Minibinder design against a transcriptional regulator

The target is a transcriptional regulator, or possibly one domain of it: MQDLAELTTTTQSPPAPPSEMARSAEAAAAYLKTLAHEGRLMILCHLGSGEKSVGELENLLEIRQAAVSQMLARLREEGLVTTRREGKTIFYSLADENTYEVIGLLYRLFCSPEGKDTTRTSC

The starting minibinder is: GAEDERKREEALAEIRSFFRVIFRKLREKGPNYNPRDLEIAIRVIRDLFRAAGGSDAEADAFLAEQ

Predicted structure:
Amino acid sequence: MQDLAELTTTTQSPPAPPSEMARSAEAAAAYLKTLAHEGRLMILCHLGSGEKSVGELENLLEIRQAAVSQMLARLREEGLVTTRREGKTIFYSLADENTYEVIGLLYRLFCSPEGKDTTRTSC
Amino acid sequence: GAEDERKREEALAEIRSFFRVIFRKLREKGPNYNPRDLEIAIRVIRDLFRAAGGSDAEADAFLAEQ
Repeated sequence: MQDLAELTTTTQSPPAPPSEMARSAEAAAAYLKTLAHEGRLMILCHLGSGEKSVGELENLLEIRQAAVSQMLARLREEGLVTTRREGKTIFYSLADENTYEVIGLLYRLFCSPEGKDTTRTSC
Repeated sequence: GAEDERKREEALAEIRSFFRVIFRKLREKGPNYNPRDLEIAIRVIRDLFRAAGGSDAEADAFLAEQ
């Protein structure tokens, strides 16, 4: 208990203005809701090992390209992935270290127990 | 306004619900938990509280309950 209090007492910030606060609240909620989708979480887990194209993700997930593209668009809109263009191909990767760490945390807590999945597990 | 405060409270409640599960899983690992996972969870919840319009004090209060 006291160690958590020490970790949490180092800084405080004033509240954001009302309109900015509303946007920030919606962004935080959208972030969590985006993570709470099996297909999107599987995409994020695969991106943890490096950038991938839509075609690579289609093969890894064994779902249609249109479904993968739709999920990637949602992930990009919510800021969880970023893109790099190389010629006609777009490569997707995790947007930042925080997302990488969150995905690792979720994987270790919920999906790490093997035995029920192959390398294409739900998480 | 009142709508902004409602959205803020809804987001904070969602963050709390999400992380209660995370902290329960961490406790279930007992001595086998990864200390890095605890550090990640604490940092991420603070970032999400701040993004949602919450304060570090509100995050601290939730963490103290865990």

All structures and outcomes here come from computational prediction, and nothing was measured in a laboratory.

Step 1. F18R and I22L together reduce predicted binding. In the starting binder's first helix, Phe18 rests on target Leu32, and Ile22 on target Leu109 and Phe110. The variant cannot be placed reliably. A charge against that greasy surface is the likely problem, though the two mutations are not separated.

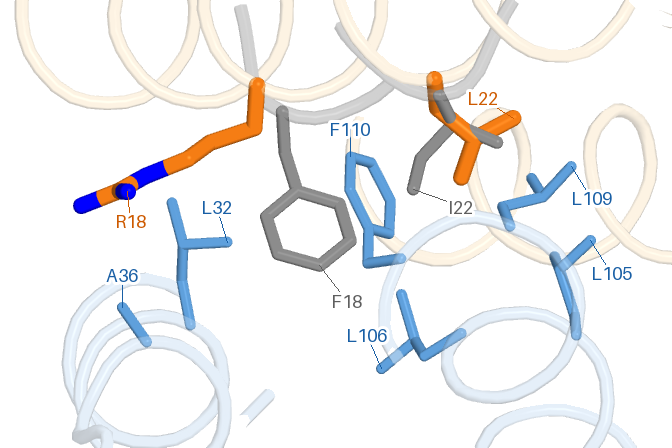
F18R and I22L near target Leu32, Leu109 and Phe110, with old side chains gray, new ones orange and target residues blue. Only one of the repeated predictions is pictured each time, with dashes for its possible hydrogen bonds; the discussion ignores those that don't recur across predictions.

Step 2. K25R, further along helix 1, leaves predicted binding essentially unchanged. Arginine lies across target Leu109 and Phe110 just as lysine does. The pose shifts and binder Ile22 reaches target Leu106, but the starting design remains the incumbent.

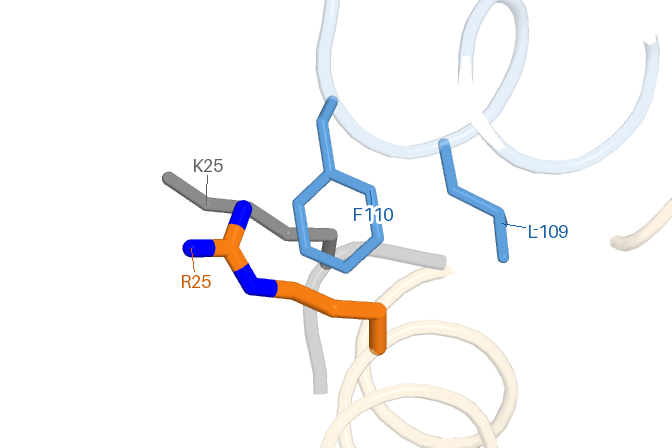
K25R beside target Leu109 and Phe110.

Step 3. With N34D and D47T, the design ranks about the same. The binder's loop residue 34 gives up a glancing contact with target Arg108, while position 47, in helix 2, has no steady partner before or after. The salt bridge from binder Arg36 to target Glu101 also disappears, suggesting it is dispensable here. Neither mutation is kept.

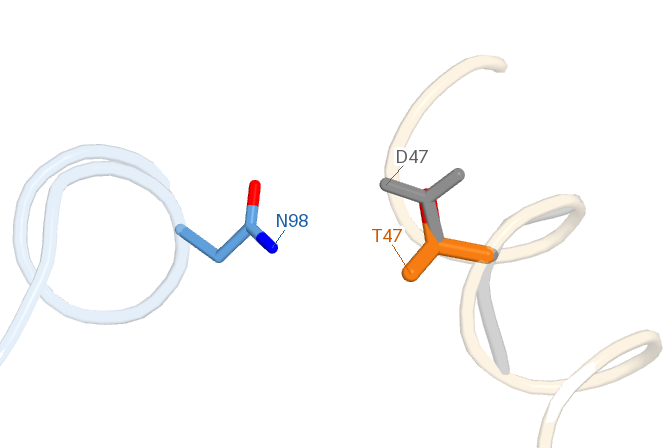
D47T near target Asn98, with the old binder overlaid on the new pose.

Step 4. F18L alone makes computed binding go down. Leucine preserves the hydrophobic character of the side chain that meets target Leu32, yet no dependable pose emerges. The position seems to need the size or flat face of an aromatic ring, and binder Phe18 stays.

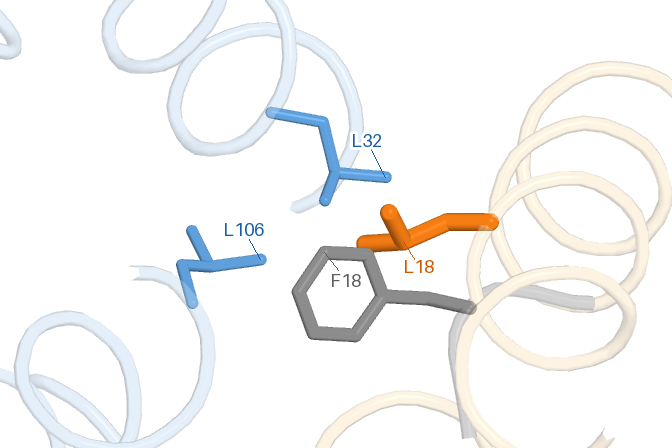
F18L with target Leu32 and Leu106.

Step 5. D56A makes no real difference to predicted affinity and is not retained. The aspartate, in binder helix 3, has no lasting target contact, and alanine only grazes target Thr11, so there is little to gain or lose.

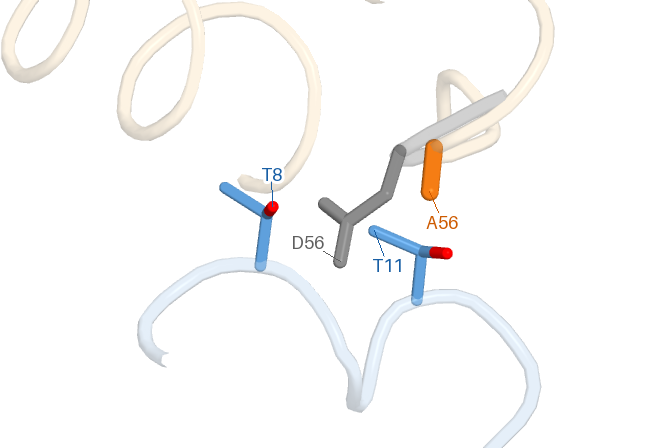
D56A near target Thr8 and Thr11, with the old binder superposed on the new pose.

Step 6. L26R with R46E is strongly disfavored by the calculation. Binder Leu26 sits against target Leu109, whereas Arg46, in binder helix 2, holds no steady contact. The variant's placement is uncertain. Spoiling a leucine pair with a charge is the simplest explanation, but the charge reversal at 46 could contribute.

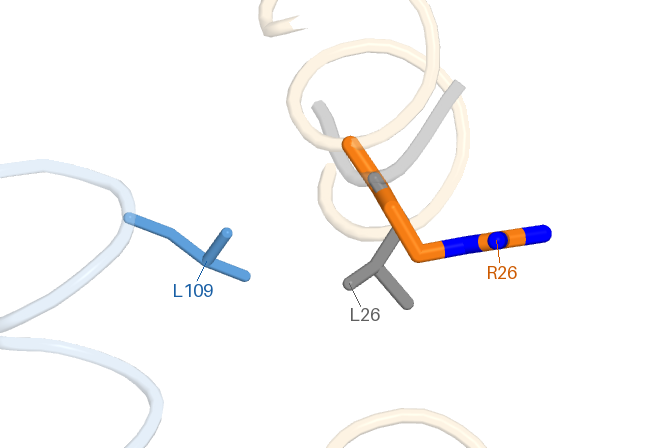
L26R beside target Leu109, with the variant laid onto the earlier design's pose.

Step 7. A51Q greatly improves predicted binding. The alanine, in binder helix 2, only brushes target Ser24, Ala25 and Ala28. Glutamine packs against Ser24 and Ala28 and hydrogen-bonds to Ser24 through its own backbone. The pose shifts, and binder Leu48 gains contact with target Ala28. The longer side chain probably fills space over these small residues and seats the helix better. This becomes the incumbent.

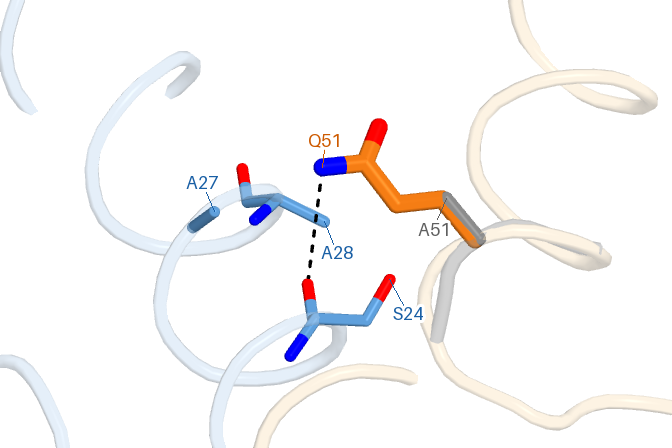
A51Q with target Ser24, Ala27 and Ala28, the old binder overlaid on the new pose.

Step 8. F18Y and K25R together rank far worse than the incumbent. Binder Phe18 touches target Leu32, Leu35 and Leu106; tyrosine keeps Leu32 but trades the others for Lys33 and Ala36. Binder Arg25 stays on target Phe110 and swaps packing on Leu109 for a hydrogen bond to its backbone. Binder Ile22 gains target Leu106, but binder Gln51 loses its hydrogen bond. The losses plausibly outweigh the gains.

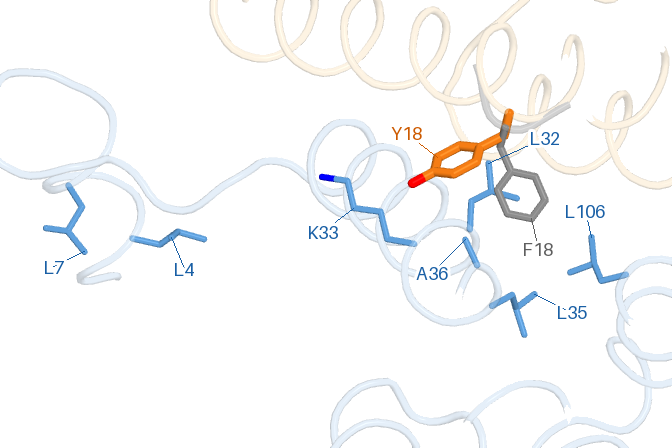
F18Y among target Leu32, Lys33, Leu35, Ala36 and Leu106.

Step 9. K25R alone, now on the Gln51 background, lowers predicted affinity. Arginine retains the contacts with target Leu109 and Phe110 and adds a hydrogen bond to the Leu109 backbone, so the contacts do not explain the decline. It is smaller than in step 8, implying that tyrosine adds to the damage there.

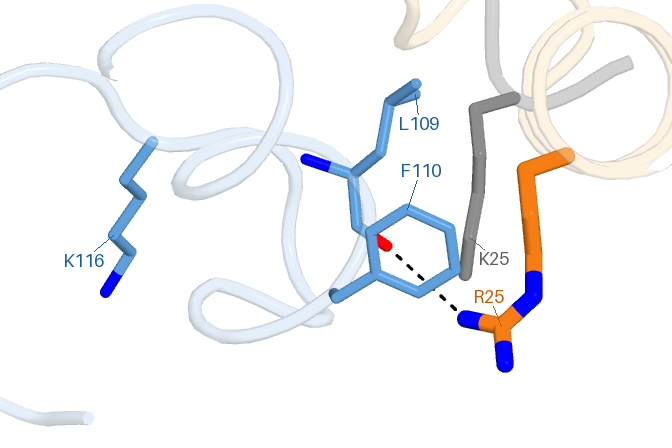
K25R with target Leu109, Phe110 and Lys116.

Step 10. When K25R is paired with Y33R, computed binding goes up, and both are carried forward. Binder Arg25 makes the same contacts as in step 9, and the only sequence difference from that variant is Y33R. Neither tyrosine nor arginine at this loop position steadily touches the target, so the benefit is probably indirect. In keeping with that, binder Lys29 gains a salt bridge to target Glu114, and binder Asn34 settles against target Arg108.

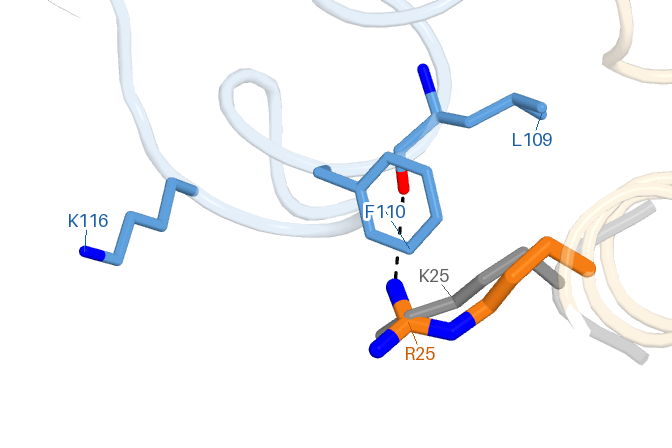
K25R alongside target Leu109, Phe110 and Lys116.

Step 11. F18Y on this incumbent leaves predicted binding about level. The ring stays on target Leu32 and exchanges Leu106 for Ala36. Binder Ile22 picks up target Leu106, perhaps compensating, while binder Gln51 loses its packing on target Ser24. Given step 8, tolerance for tyrosine appears to depend on the background. Phenylalanine is retained.

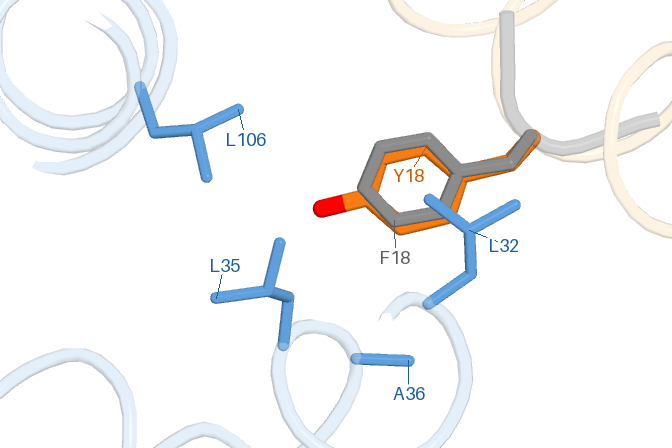
F18Y near target Leu32, Leu35, Ala36 and Leu106.

Step 12. K29R with R43K ranks worse. At binder position 29, arginine keeps the hydrogen bond to the backbone of target Arg108 and adds one to that of Leu109, but touches Glu114 without the salt bridge. Binder Lys43 still pairs with target Glu101. Elsewhere, binder Val44 gains target Val102, and binder Leu48 loses target Tyr31. Either loss could matter, and neither mutation can be singled out.

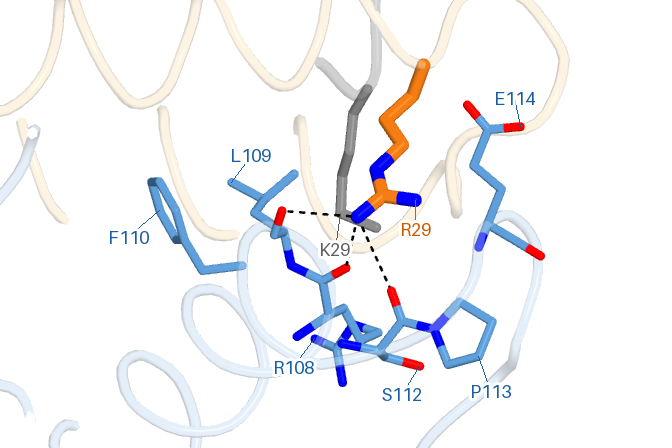
K29R with target Arg108, Leu109 and Glu114.

Step 13. A41Y sharply reduces predicted binding. The alanine, in binder helix 2, lies just within reach of target Leu105, and with tyrosine no convincing complex is found. Unlike position 51, this lightly touching site probably has no room for a large side chain.

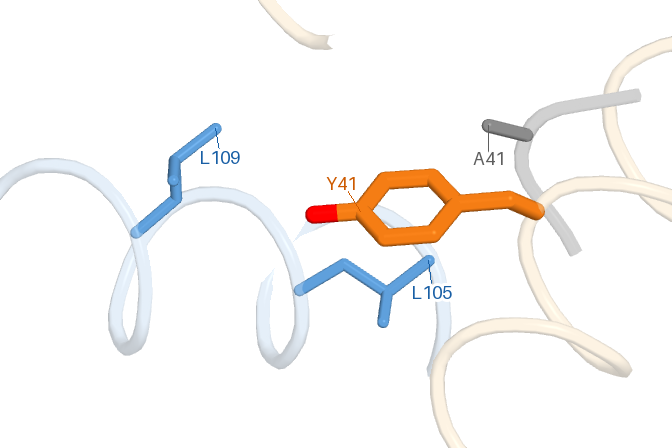
A41Y near target Leu105 and Leu109.

Step 14. I15V plus L26M gives lower predicted affinity. Both helix 1 positions keep their partners, target Leu32 and Leu109 respectively. The changes appear in binder helix 2, where Asp37 stops packing on target Arg108 and Leu48 leaves target Tyr31, although Val44 gains target Val102. The echo of step 12 suggests a less favorable seating of that helix. The incumbent stands.

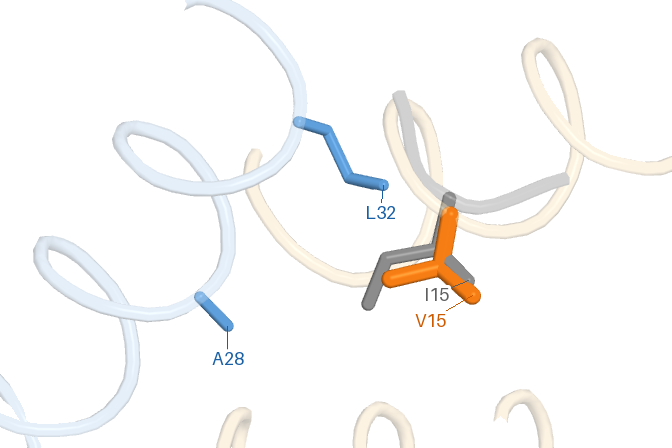
I15V beside target Ala28 and Leu32.

Step 15. A11V and I22V together are favored by the calculation and enter the incumbent. In binder helix 1, Val11 covers target Ala29 as well as Ala25, while the smaller Val22 still meets target Leu109 and Phe110. Binder Lys7 loses its contact with target Ala22 and its salt bridge to target Glu26, and binder Glu14 loses its bridge to target Lys33. Better hydrophobic coverage may outweigh those charge pairs, though neither mutation is tested alone.

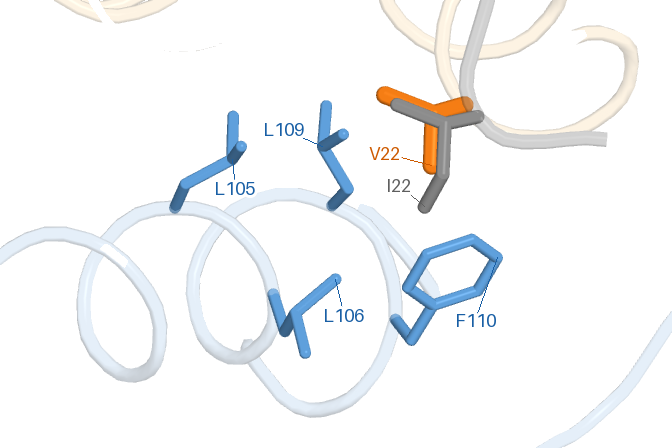
I22V among target Leu105, Leu106, Leu109 and Phe110.

Step 16. With E5D and R25Y, computed binding goes down steeply, and both are discarded. Binder Glu5 only skims target Met21, whereas binder Arg25 lies on target Leu109 and Phe110 and hydrogen-bonds to the Leu109 backbone. The variant has no trustworthy pose. R25Y is the likelier cause, since a rigid ring would struggle to mimic arginine's flexible reach, but E5D cannot be excluded.

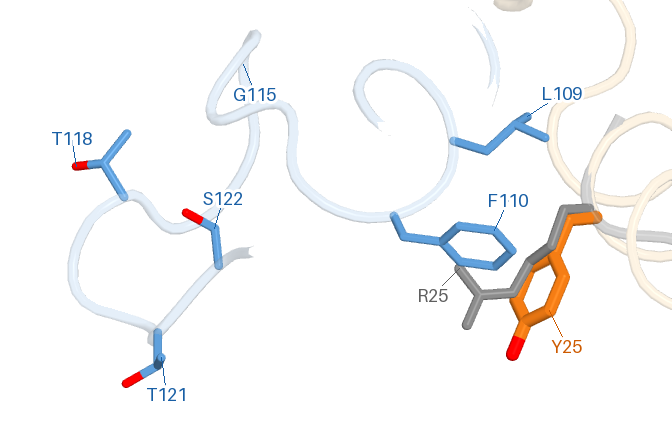
R25Y near target Leu109, Phe110, Gly115 and Thr118.

The best design overall comes from step 15 and carries A11V, I22V, K25R, Y33R and A51Q. It ranks far better than the start, and its interface is confidently predicted.

Its sequence is: GAEDERKREEVLAEIRSFFRVVFRRLREKGPNRNPRDLEIAIRVIRDLFRQAGGSDAEADAFLAEQ

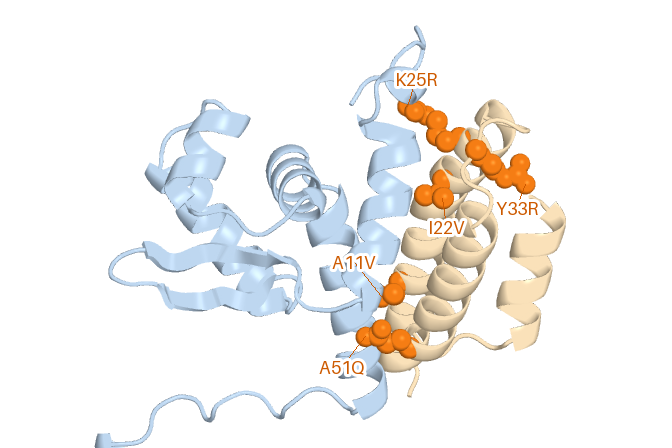
The final complex, with the target pale blue, the binder pale orange and side chains that differ from the start as orange spheres.

Against this target, the predictions favor two binder helices covering a hydrophobic surface. In helix 1, that means an aromatic residue at 18, most reliably phenylalanine, on target Leu32 and Leu106, with binder Ile15 alongside. Aliphatic side chains at binder positions 21, 22 and 26 cover the target's Leu109 and Phe110 patch. Over the target's small residues from Ser24 to Ala29, moderately larger side chains are favored: glutamine at binder position 51 most clearly, and possibly valine at 11. In helix 2, Ile40 covers target Leu105, and Leu48 covers target Ala28, Tyr31 and Leu32.

At the edge, the favored design uses long basic side chains at 25 and 29 to reach the backbone of target Leu109 and Arg108, with Arg25 favored only in company with Arg33 in the binder loop. Binder Asp37 pairs with target Arg108, and binder Arg36 and Arg43 with target Glu101. The predictions argue against leucine at 18 and a bulky ring at 41 and, less certainly because the mutations come in pairs, against arginine at 18 or 26 and tyrosine at 25.